# Reshaping a minibinder for YtxJ, step by step

The target is the bacillithiol system redox-active protein YtxJ from Bacillaceae.

Target sequence: MKDEEMKGVHSPMTLTKIETEEQFNELLQNDTVLFFKHSLTCPVSAEAFEEYQTFIAEHSQLATAYLAVQEARPLSNYIAETFDIKHQSPQAIFFKQGKPTWNDSHWRIKNESLTENLPK

Starting minibinder: SFERIVRRALREGLDAKESLGIPSSYAMQLGLKVLAKRIKGKKFDKAADKAFDILEENPEFDYMPDDEAIDIIAGLFQ

A model of the two together, with the target as the first chain:
């Protein structure tokens, strides 16, 4: 790598969609992570996704990514099984040092609730 | 019981589906979303969480008769 812009390689700078366990495990190498499960066919998820986007725009240094359940059901299942977190969509999950610290689902995912539960 | 008010909300969503150009499962979720913003309580929330999960995970609701779909989802709120 010779480009200076590569110093933050793999840090999320924008809205990042992932589909694979490898991408997710790479994401979890960051100290603090917000992960979002989005449903493309759900109006509750559309609302929550807007809240998520607002939150991450206000926290531009936070490592984060989302999956669309219709596109990445195996990854969604892998996360639920690995961390013993019942799958729901929409669902937001905070991780600290690779371990889940909080999750919530549906209409309860709001910029305010994400702010209140950001790991310290 | 929340069943009766949920039946009404689901019916209202489904009645609008053609004019909105949306499938049955989406229409039902819109109706439930309206109620979930107005009604507080752990009992309602638990049933609503299950209803949203079932509607998101089961595409057959889009091809099911409306009355049958309403019976299944509203029944979670008994």
């Amino acid at each position: 790598m010779k480009d200076e812009e590569m110093k933050g390689v793999h840090s999320p700078m924008t809205l990042t969609k992932i589909e694979t366990e490898e991408q997710f495990n790479e994401l979890l190498q960051n100290d603090t992570v917000l992960f979002f499960k989005h449903s493309l066919t759900c109006p509750v998820s559309a609302e929550a996704f807007e809240e998520y986007q607002t939150f991450i725009a206000e926290h531009s240094q936070l490592a984060t990514a989302y999956l669309a359940v219709q596109e990445a059901r195996p990854l969604s299942n892998y996360i639920a099984e690995t961390f013993d977190i019942k799958h729901q969509s929409p669902q937001a999950i905070f991780f600290k040092q690779g371990k889940p610290t909080w999750n919530d689902s549906h209409w309860r995912i709001k910029n305010e609730s994400l702010t209140e539960n950001l790991p310290k | 019981s929340f069943e009766r008010i949920v039946r009404r909300a689901l019916r209202e969503g489904l009645d609008a589906k053609e004019s909105l150009g949306i499938p049955s499962s989406y229409a039902m979720q819109l109706g439930l979303k309206v109620l979930a913003k107005r009604i507080k309580g752990k009992k309602f929330d638990k049933a609503a969480d299950k209803a949203f999960d079932i509607l998101e995970e089961n595409p057959e609701f889009d091809y099911m008769p409306d009355d049958e779909a309403i019976d299944i989802i509203a029944g979670l709120f008994q």

Every structure and binding outcome here is computed, and none is measured.

## Step 1: E56→Q

Binder E56, on helix 3, hydrogen-bonds to target S89. After E56→Q, the binder is predicted to hold the target more loosely than the running best, which is the starting design. The variant has no reliable pose. Glutamine is about the size of glutamate but neutral, so the negative charge may matter here. E56 stays.

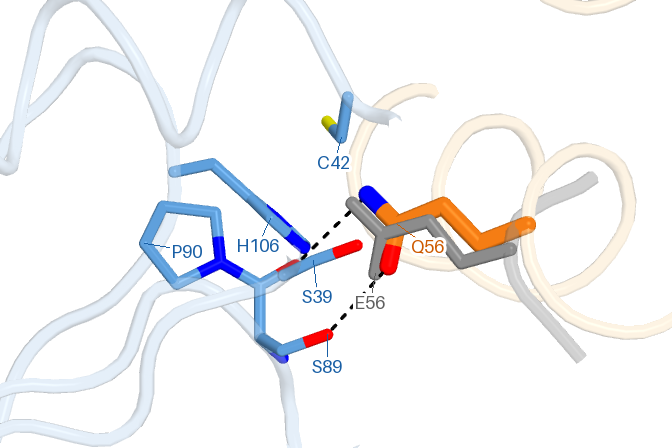
E56→Q near target S89 and H106, with the old side chain gray, the new one orange and target residues blue. Here and below, any dashes link polar atoms that lie close in one sampled model; the text follows the consensus of the predictions, so the two can differ.

## Step 2: Y26→V and D49→L

Binder Y26, on helix 2, rests against target T41, C42 and P43. Binder D49, on helix 3, lies against target H106 and W107, hydrogen-bonds to H106 and forms a salt bridge with R108. This variant shows a loss in predicted affinity. Its placement is uncertain, and although both replacements remove polar groups, neither can be blamed alone. Both are dropped.

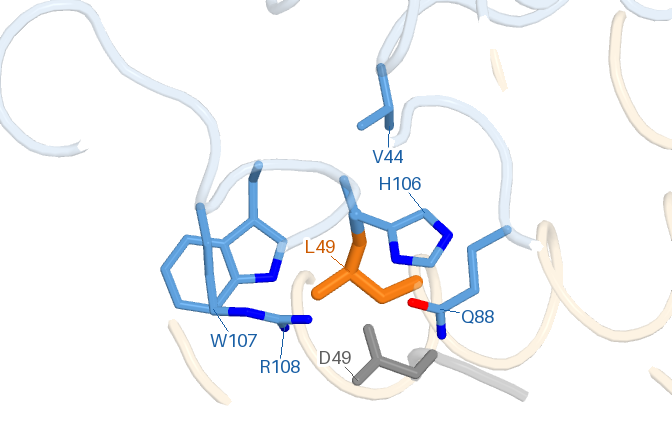
D49→L beside target H106, W107 and R108.

## Step 3: K33→A

Binder K33, on helix 2, leans on target V44 and pairs its charge with target E47. With K33→A, the modelled binder appears to bind about as tightly. Alanine only grazes V44 and cannot form the salt bridge, which suggests that lysine's contacts bring little net benefit. The running best keeps K33.

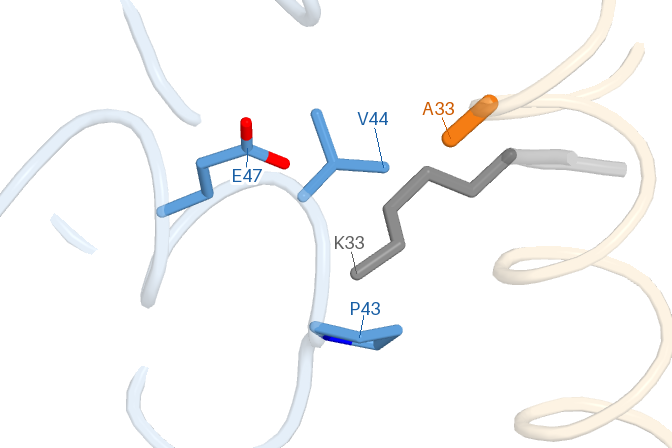
K33→A with target P43, V44 and E47.

## Step 4: D53→S

Binder D53, on helix 3, hydrogen-bonds to target Q88 and H106. Relative to the running best, D53→S is predicted to disfavor complex formation. No dependable pose emerges, but serine is shorter and uncharged and may fail to engage this polar patch. D53 stays.

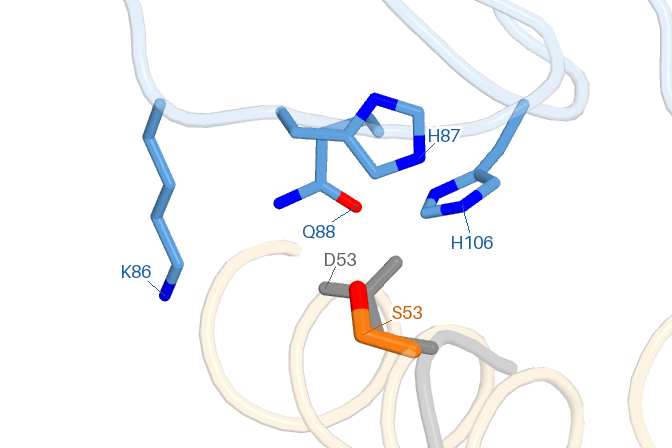
D53→S near target K86, Q88 and H106.

## Step 5: K33→N

Binder K33 still contacts target V44 and E47. The computed interaction of the K33→N variant gains strength over the running best. Asparagine keeps the V44 contact and hydrogen-bonds to E47, while the backbone of binder A36 gains a hydrogen bond to target W107. A compact polar side chain may let helix 2 settle better while offering bonds that alanine cannot. N33 is carried forward.

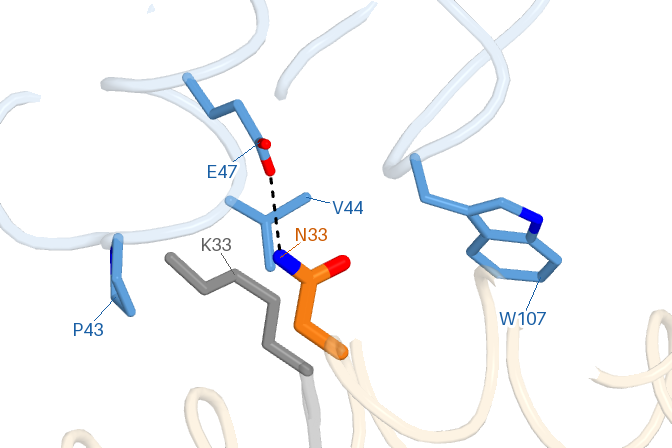
K33→N with target V44, E47 and W107.

## Step 6: Y26→D and K37→N

On helix 2, binder Y26 now lies against target T41 and P43, and binder K37 forms a salt bridge with target E47. After Y26→D and K37→N, the binder is expected to grip the target more tightly than the running best does.

D26 only brushes target T41, C42 and P43, and N37 hydrogen-bonds to target K110. Binder I22 now meets target P43, and binder N33 nestles against target W107 and hydrogen-bonds to its backbone. Binder Q29 slips off P43, and the hydrogen bonds from binder A36 to target W107 and binder D49 to target H106 disappear. The helix may be reseating, but neither replacement can take sole credit. Both are carried forward.

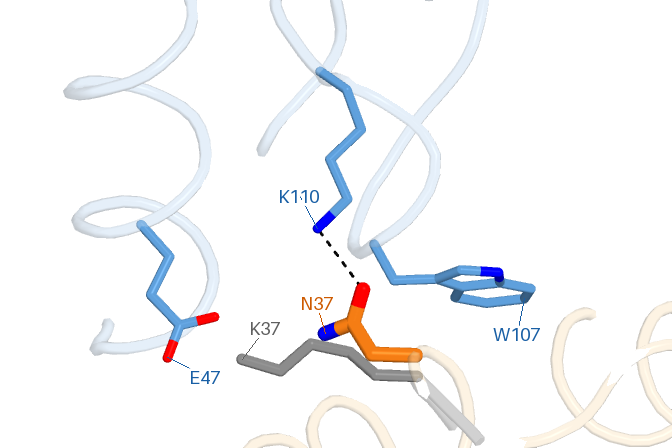
K37→N among target E47, W107 and K110.

## Step 7: D45→E

Binder D45, on helix 3, sits against target W107. The D45→E variant shows a gain in predicted affinity. Glutamate keeps that contact and adds a salt bridge with target R108, probably because its extra methylene brings the charge within reach. E45 joins the running best.

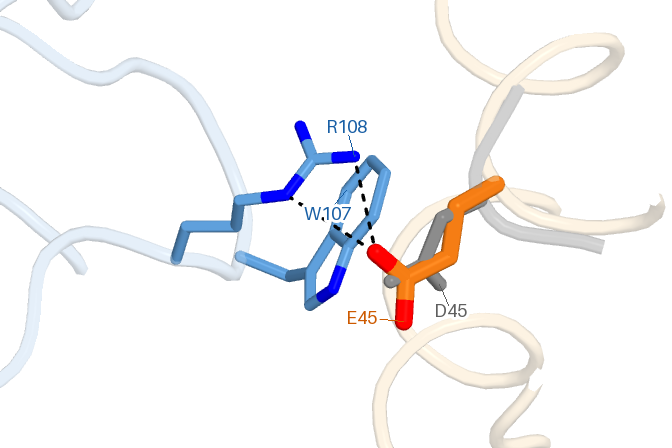
D45→E beside target W107 and R108.

## Step 8: Q29→F

Binder Q29, on helix 2, makes only glancing contact with target C42 and V44. With Q29→F, the modelled binder appears to bind far less tightly. The ring presses against target V44 and H106, and binder E56 loses the hydrogen bond it makes to H106 in the running best. A bulky, rigid ring may crowd this spot, so added contact need not help. Q29 stays.

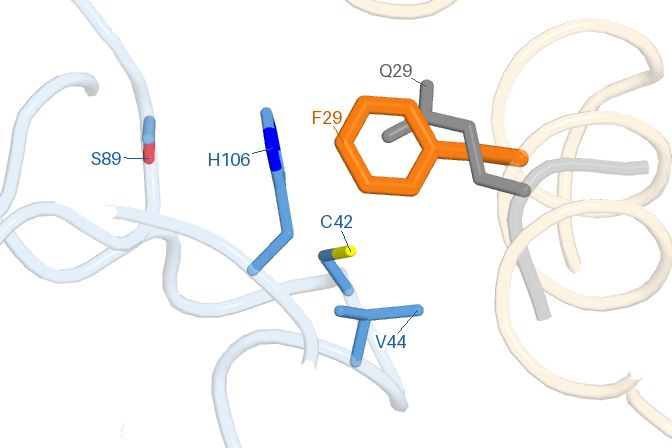
Q29→F near target C42, V44 and H106.

## Step 9: N33→L

Binder N33 touches target V44 and W107 and hydrogen-bonds to the W107 backbone. Relative to the running best, N33→L is predicted to strongly disfavor complex formation.

Leucine contacts target V44, E47 and W107. Binder A36 and D49 regain their hydrogen bonds to target W107 and H106, respectively, while binder I22 loses target P43 and binder E56 loses its bond to H106. Leucine is close to asparagine in size, but its side chain cannot hydrogen-bond, so the missing amide is a likely cause. N33 stays.

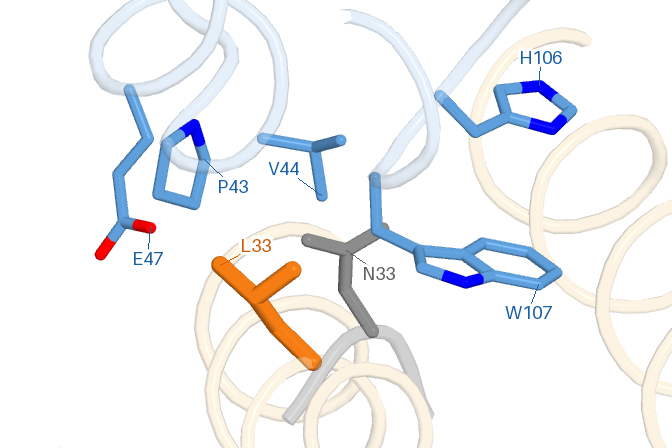
N33→L with target V44, E47 and W107.

## Step 10: D49→H and D53→N

In the running best, binder D49 and D53 form salt bridges with target R108 and K86, respectively. The computed interaction of this variant loses much of its strength against the running best. It cannot be placed reliably. Removing both negative charges probably spoils the match to these basic residues, though each replacement's share is unknown. Both aspartates stay.

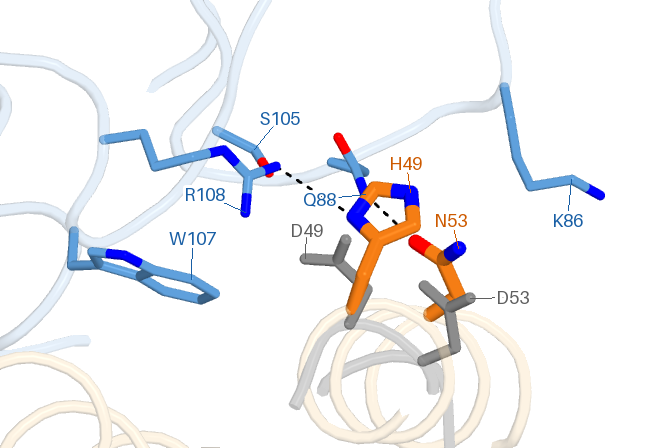
D49→H and D53→N near target K86, Q88, W107 and R108.

## Step 11: E56→Y

Binder E56 hydrogen-bonds to target H106. After E56→Y, the binder is predicted to hold on far more loosely than the running best does. Tyrosine instead hydrogen-bonds to target R73 and H87 and lies against H87. Since glutamine also fared worse here, the position seems to prefer a carboxylate over neutral hydrogen-bonding groups. E56 stays.

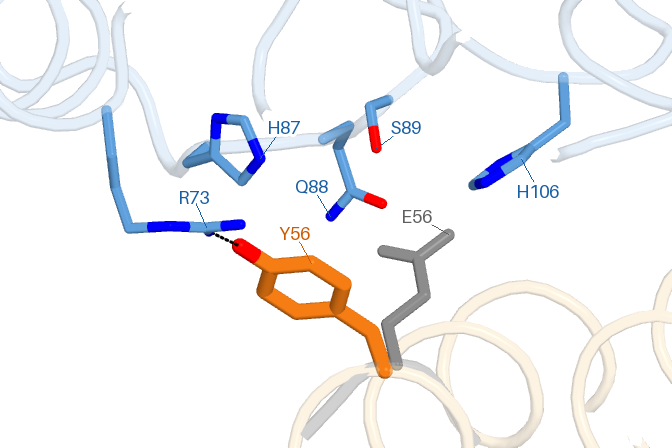
E56→Y among target R73, H87 and H106.

## Step 12: Q29→Y and N37→F

Binder Q29 skims target C42 and V44, and binder N37 hydrogen-bonds to target K110. This variant shows a large loss in predicted affinity, with no trustworthy pose. Tyrosine may crowd position 29 as phenylalanine seemed to, and the F37 side chain cannot hydrogen-bond to K110, but the effects cannot be separated. Neither replacement is kept.

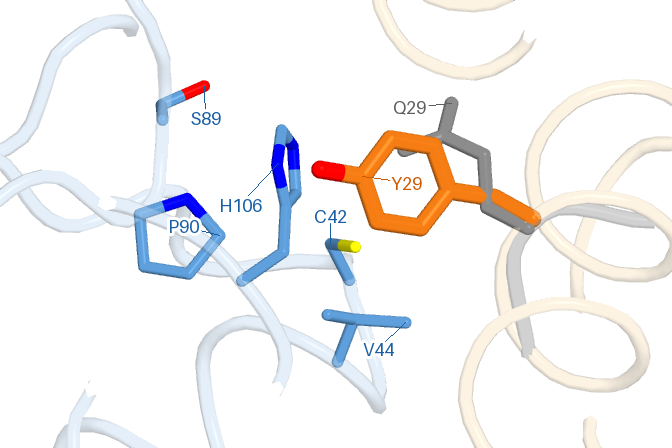
Q29→Y, with the variant laid onto the earlier design's pose, near target C42, V44 and H106.

## Step 13: F52→Y

Binder F52, on helix 3, rests on target H106 and W107. With F52→Y, the modelled binder appears to bind much less tightly. Tyrosine touches the same residues, so the contacts do not explain the drop. One possibility is that its hydroxyl gives up water without finding a new partner. F52 stays.

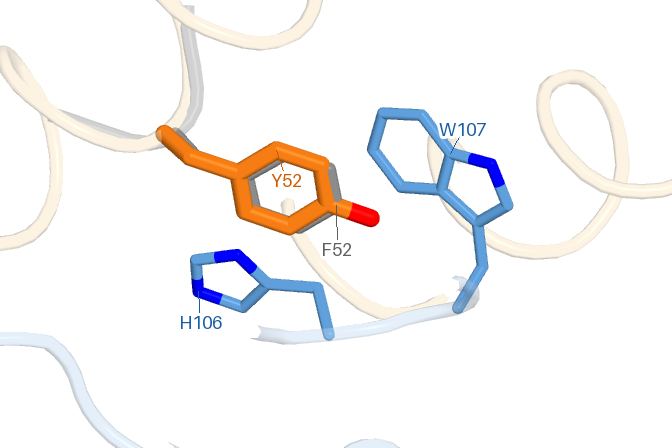
F52→Y beside target H106 and W107.

## Step 14: D49→L

Binder D49 pairs its charge with target R108. Relative to the running best, D49→L on its own is predicted to greatly disfavor complex formation. Leucine leans on target W107, but the salt bridge is gone. Nonpolar contact seems a poor substitute for an acid beside this arginine. D49 stays.

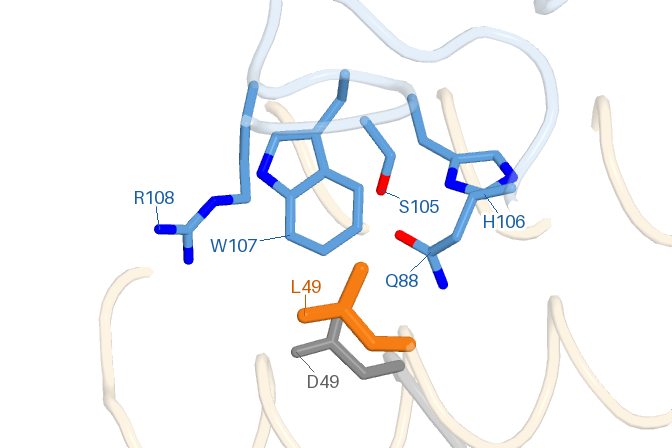
D49→L near target H106, W107 and R108.

## Step 15: I22→W and N33→Q

Binder I22, in a loop, touches target P43, while binder N33 contacts target V44 and W107 and bonds to the W107 backbone. The computed interaction of this variant is far weaker than that of the running best.

W22 still meets P43. Q33 keeps V44 and hydrogen-bonds to target E47, but loses W107. The longer amide may be misplaced for the backbone bond, although tryptophan's bulk could also contribute. Both replacements are dropped.

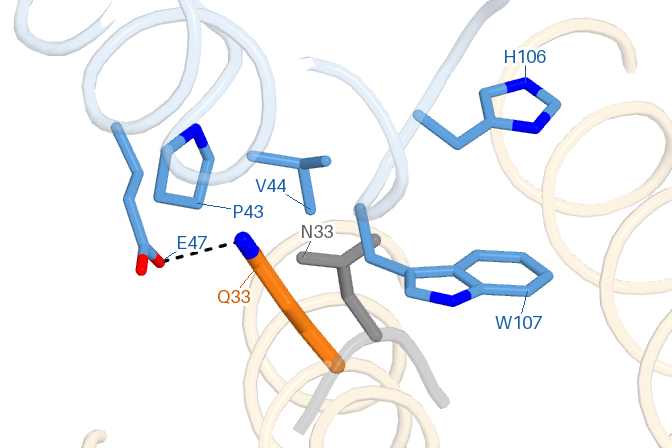
N33→Q with target V44, E47 and W107.

## Step 16: D49→E

Binder D49 forms its salt bridge with target R108. After D49→E, the binder is expected to hold the target much more loosely than the running best does. The salt bridge survives, while binder E56 switches its hydrogen bond from target H106 to H87. These contacts do not readily explain so large a loss, but side-chain length may matter here as well as charge. D49 stays.

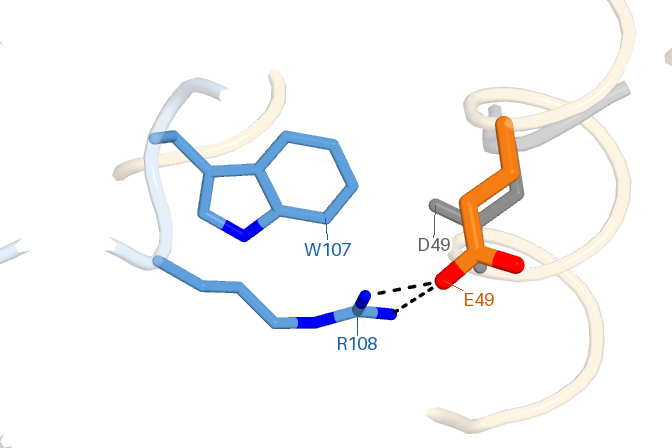
D49→E beside target W107 and R108.

## Step 17: E57→W

Binder E57, on helix 3, scarcely reaches target K86. The E57→W variant shows a loss in predicted affinity. Tryptophan settles against target H87, and binder E56 trades its hydrogen bond to target H106 for bonds to H87 and S89. The large ring may disturb the fit at this edge of the interface. E57 stays.

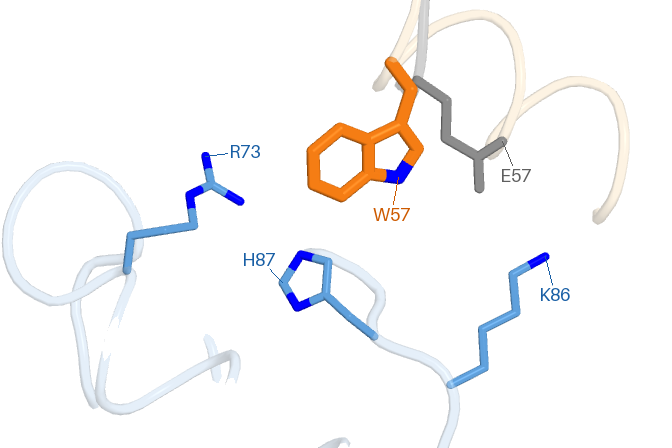
E57→W near target R73, K86 and H87.

## Step 18: E57→R

Binder E57 again starts with only a faint contact to target K86. With E57→R, the modelled binder appears to bind about as tightly. Arginine just brushes target K86 and H87, so a flexible side chain of either charge seems tolerable. Binder E56 changes partners as in step 17, suggesting that losing its bond to target H106 does not by itself explain the earlier declines. The running best is unchanged.

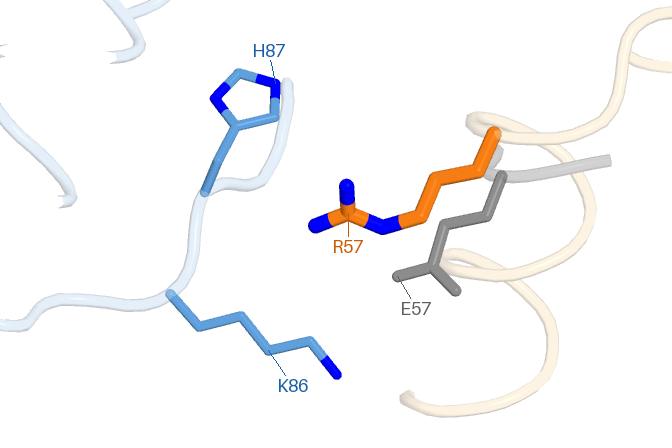
E57→R beside target K86 and H87.

## Step 19: N33→F and D53→S

Binder N33 sits against target V44 and W107 and bonds to the W107 backbone, while binder D53 forms a salt bridge with target K86. Relative to the running best, the pair is predicted to sharply disfavor complex formation.

F33 contacts target V44, E47 and W107 without the backbone bond. S53 loses the salt bridge and merely grazes target Q88 and H106, and binder E56 loses its bond to H106. Either replacement could be responsible, given steps 4 and 9. Neither is kept.

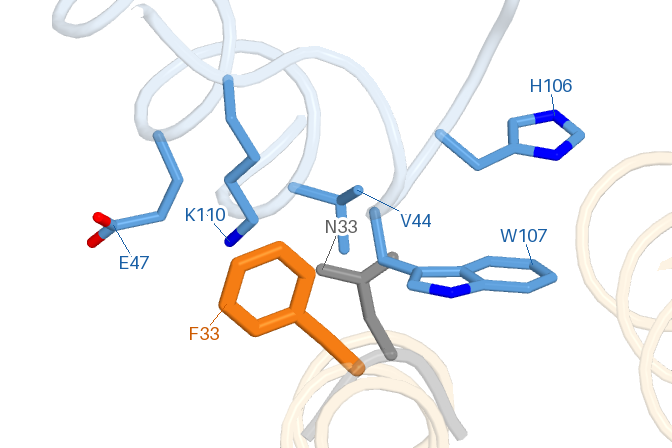
N33→F with target V44, E47 and W107.

## The overall best design

The design from step 7 is the overall best. It carries Y26→D, K33→N, K37→N and D45→E, has a confidently modelled interface, and is predicted to bind far better than the start.

Final sequence: SFERIVRRALREGLDAKESLGIPSSDAMQLGLNVLANRIKGKKFEKAADKAFDILEENPEFDYMPDDEAIDIIAGLFQ

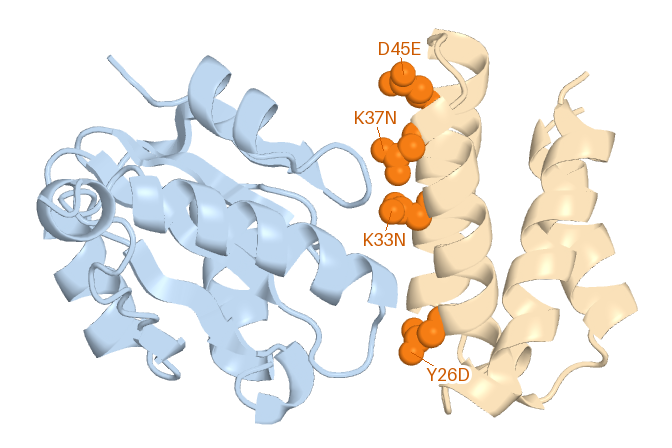
The whole final complex, with the target pale blue, the binder pale orange and side chains that differ from the start as orange spheres.

## What this target wants from a binder

The predictions favor a binder that surrounds target W107, using binder N33, A36, E45, A48 and F52. At position 33 they favor asparagine, whose short amide reaches the W107 backbone. At position 52, which also covers target H106, they favor phenylalanine over tyrosine.

Along helix 3, they favor acids, with length suited to the site. Binder E45 and D49 both pair with target R108, yet glutamate does better at 45 and aspartate at 49. Binder D53 pairs with target K86, and binder E56 hydrogen-bonds to target H106.

Binder I22 and L30 give nonpolar cover to target P43, though neither is tested alone. Binder D26, against target C42, and binder N37, bonded to target K110, are supported only as a pair.

The predictions argue against neutralizing binder positions 49, 53 or 56, placing large nonpolar side chains at 33, or adding aromatic bulk at 29 or 57. On this surface, they favor well-placed polar groups over extra hydrophobic contact.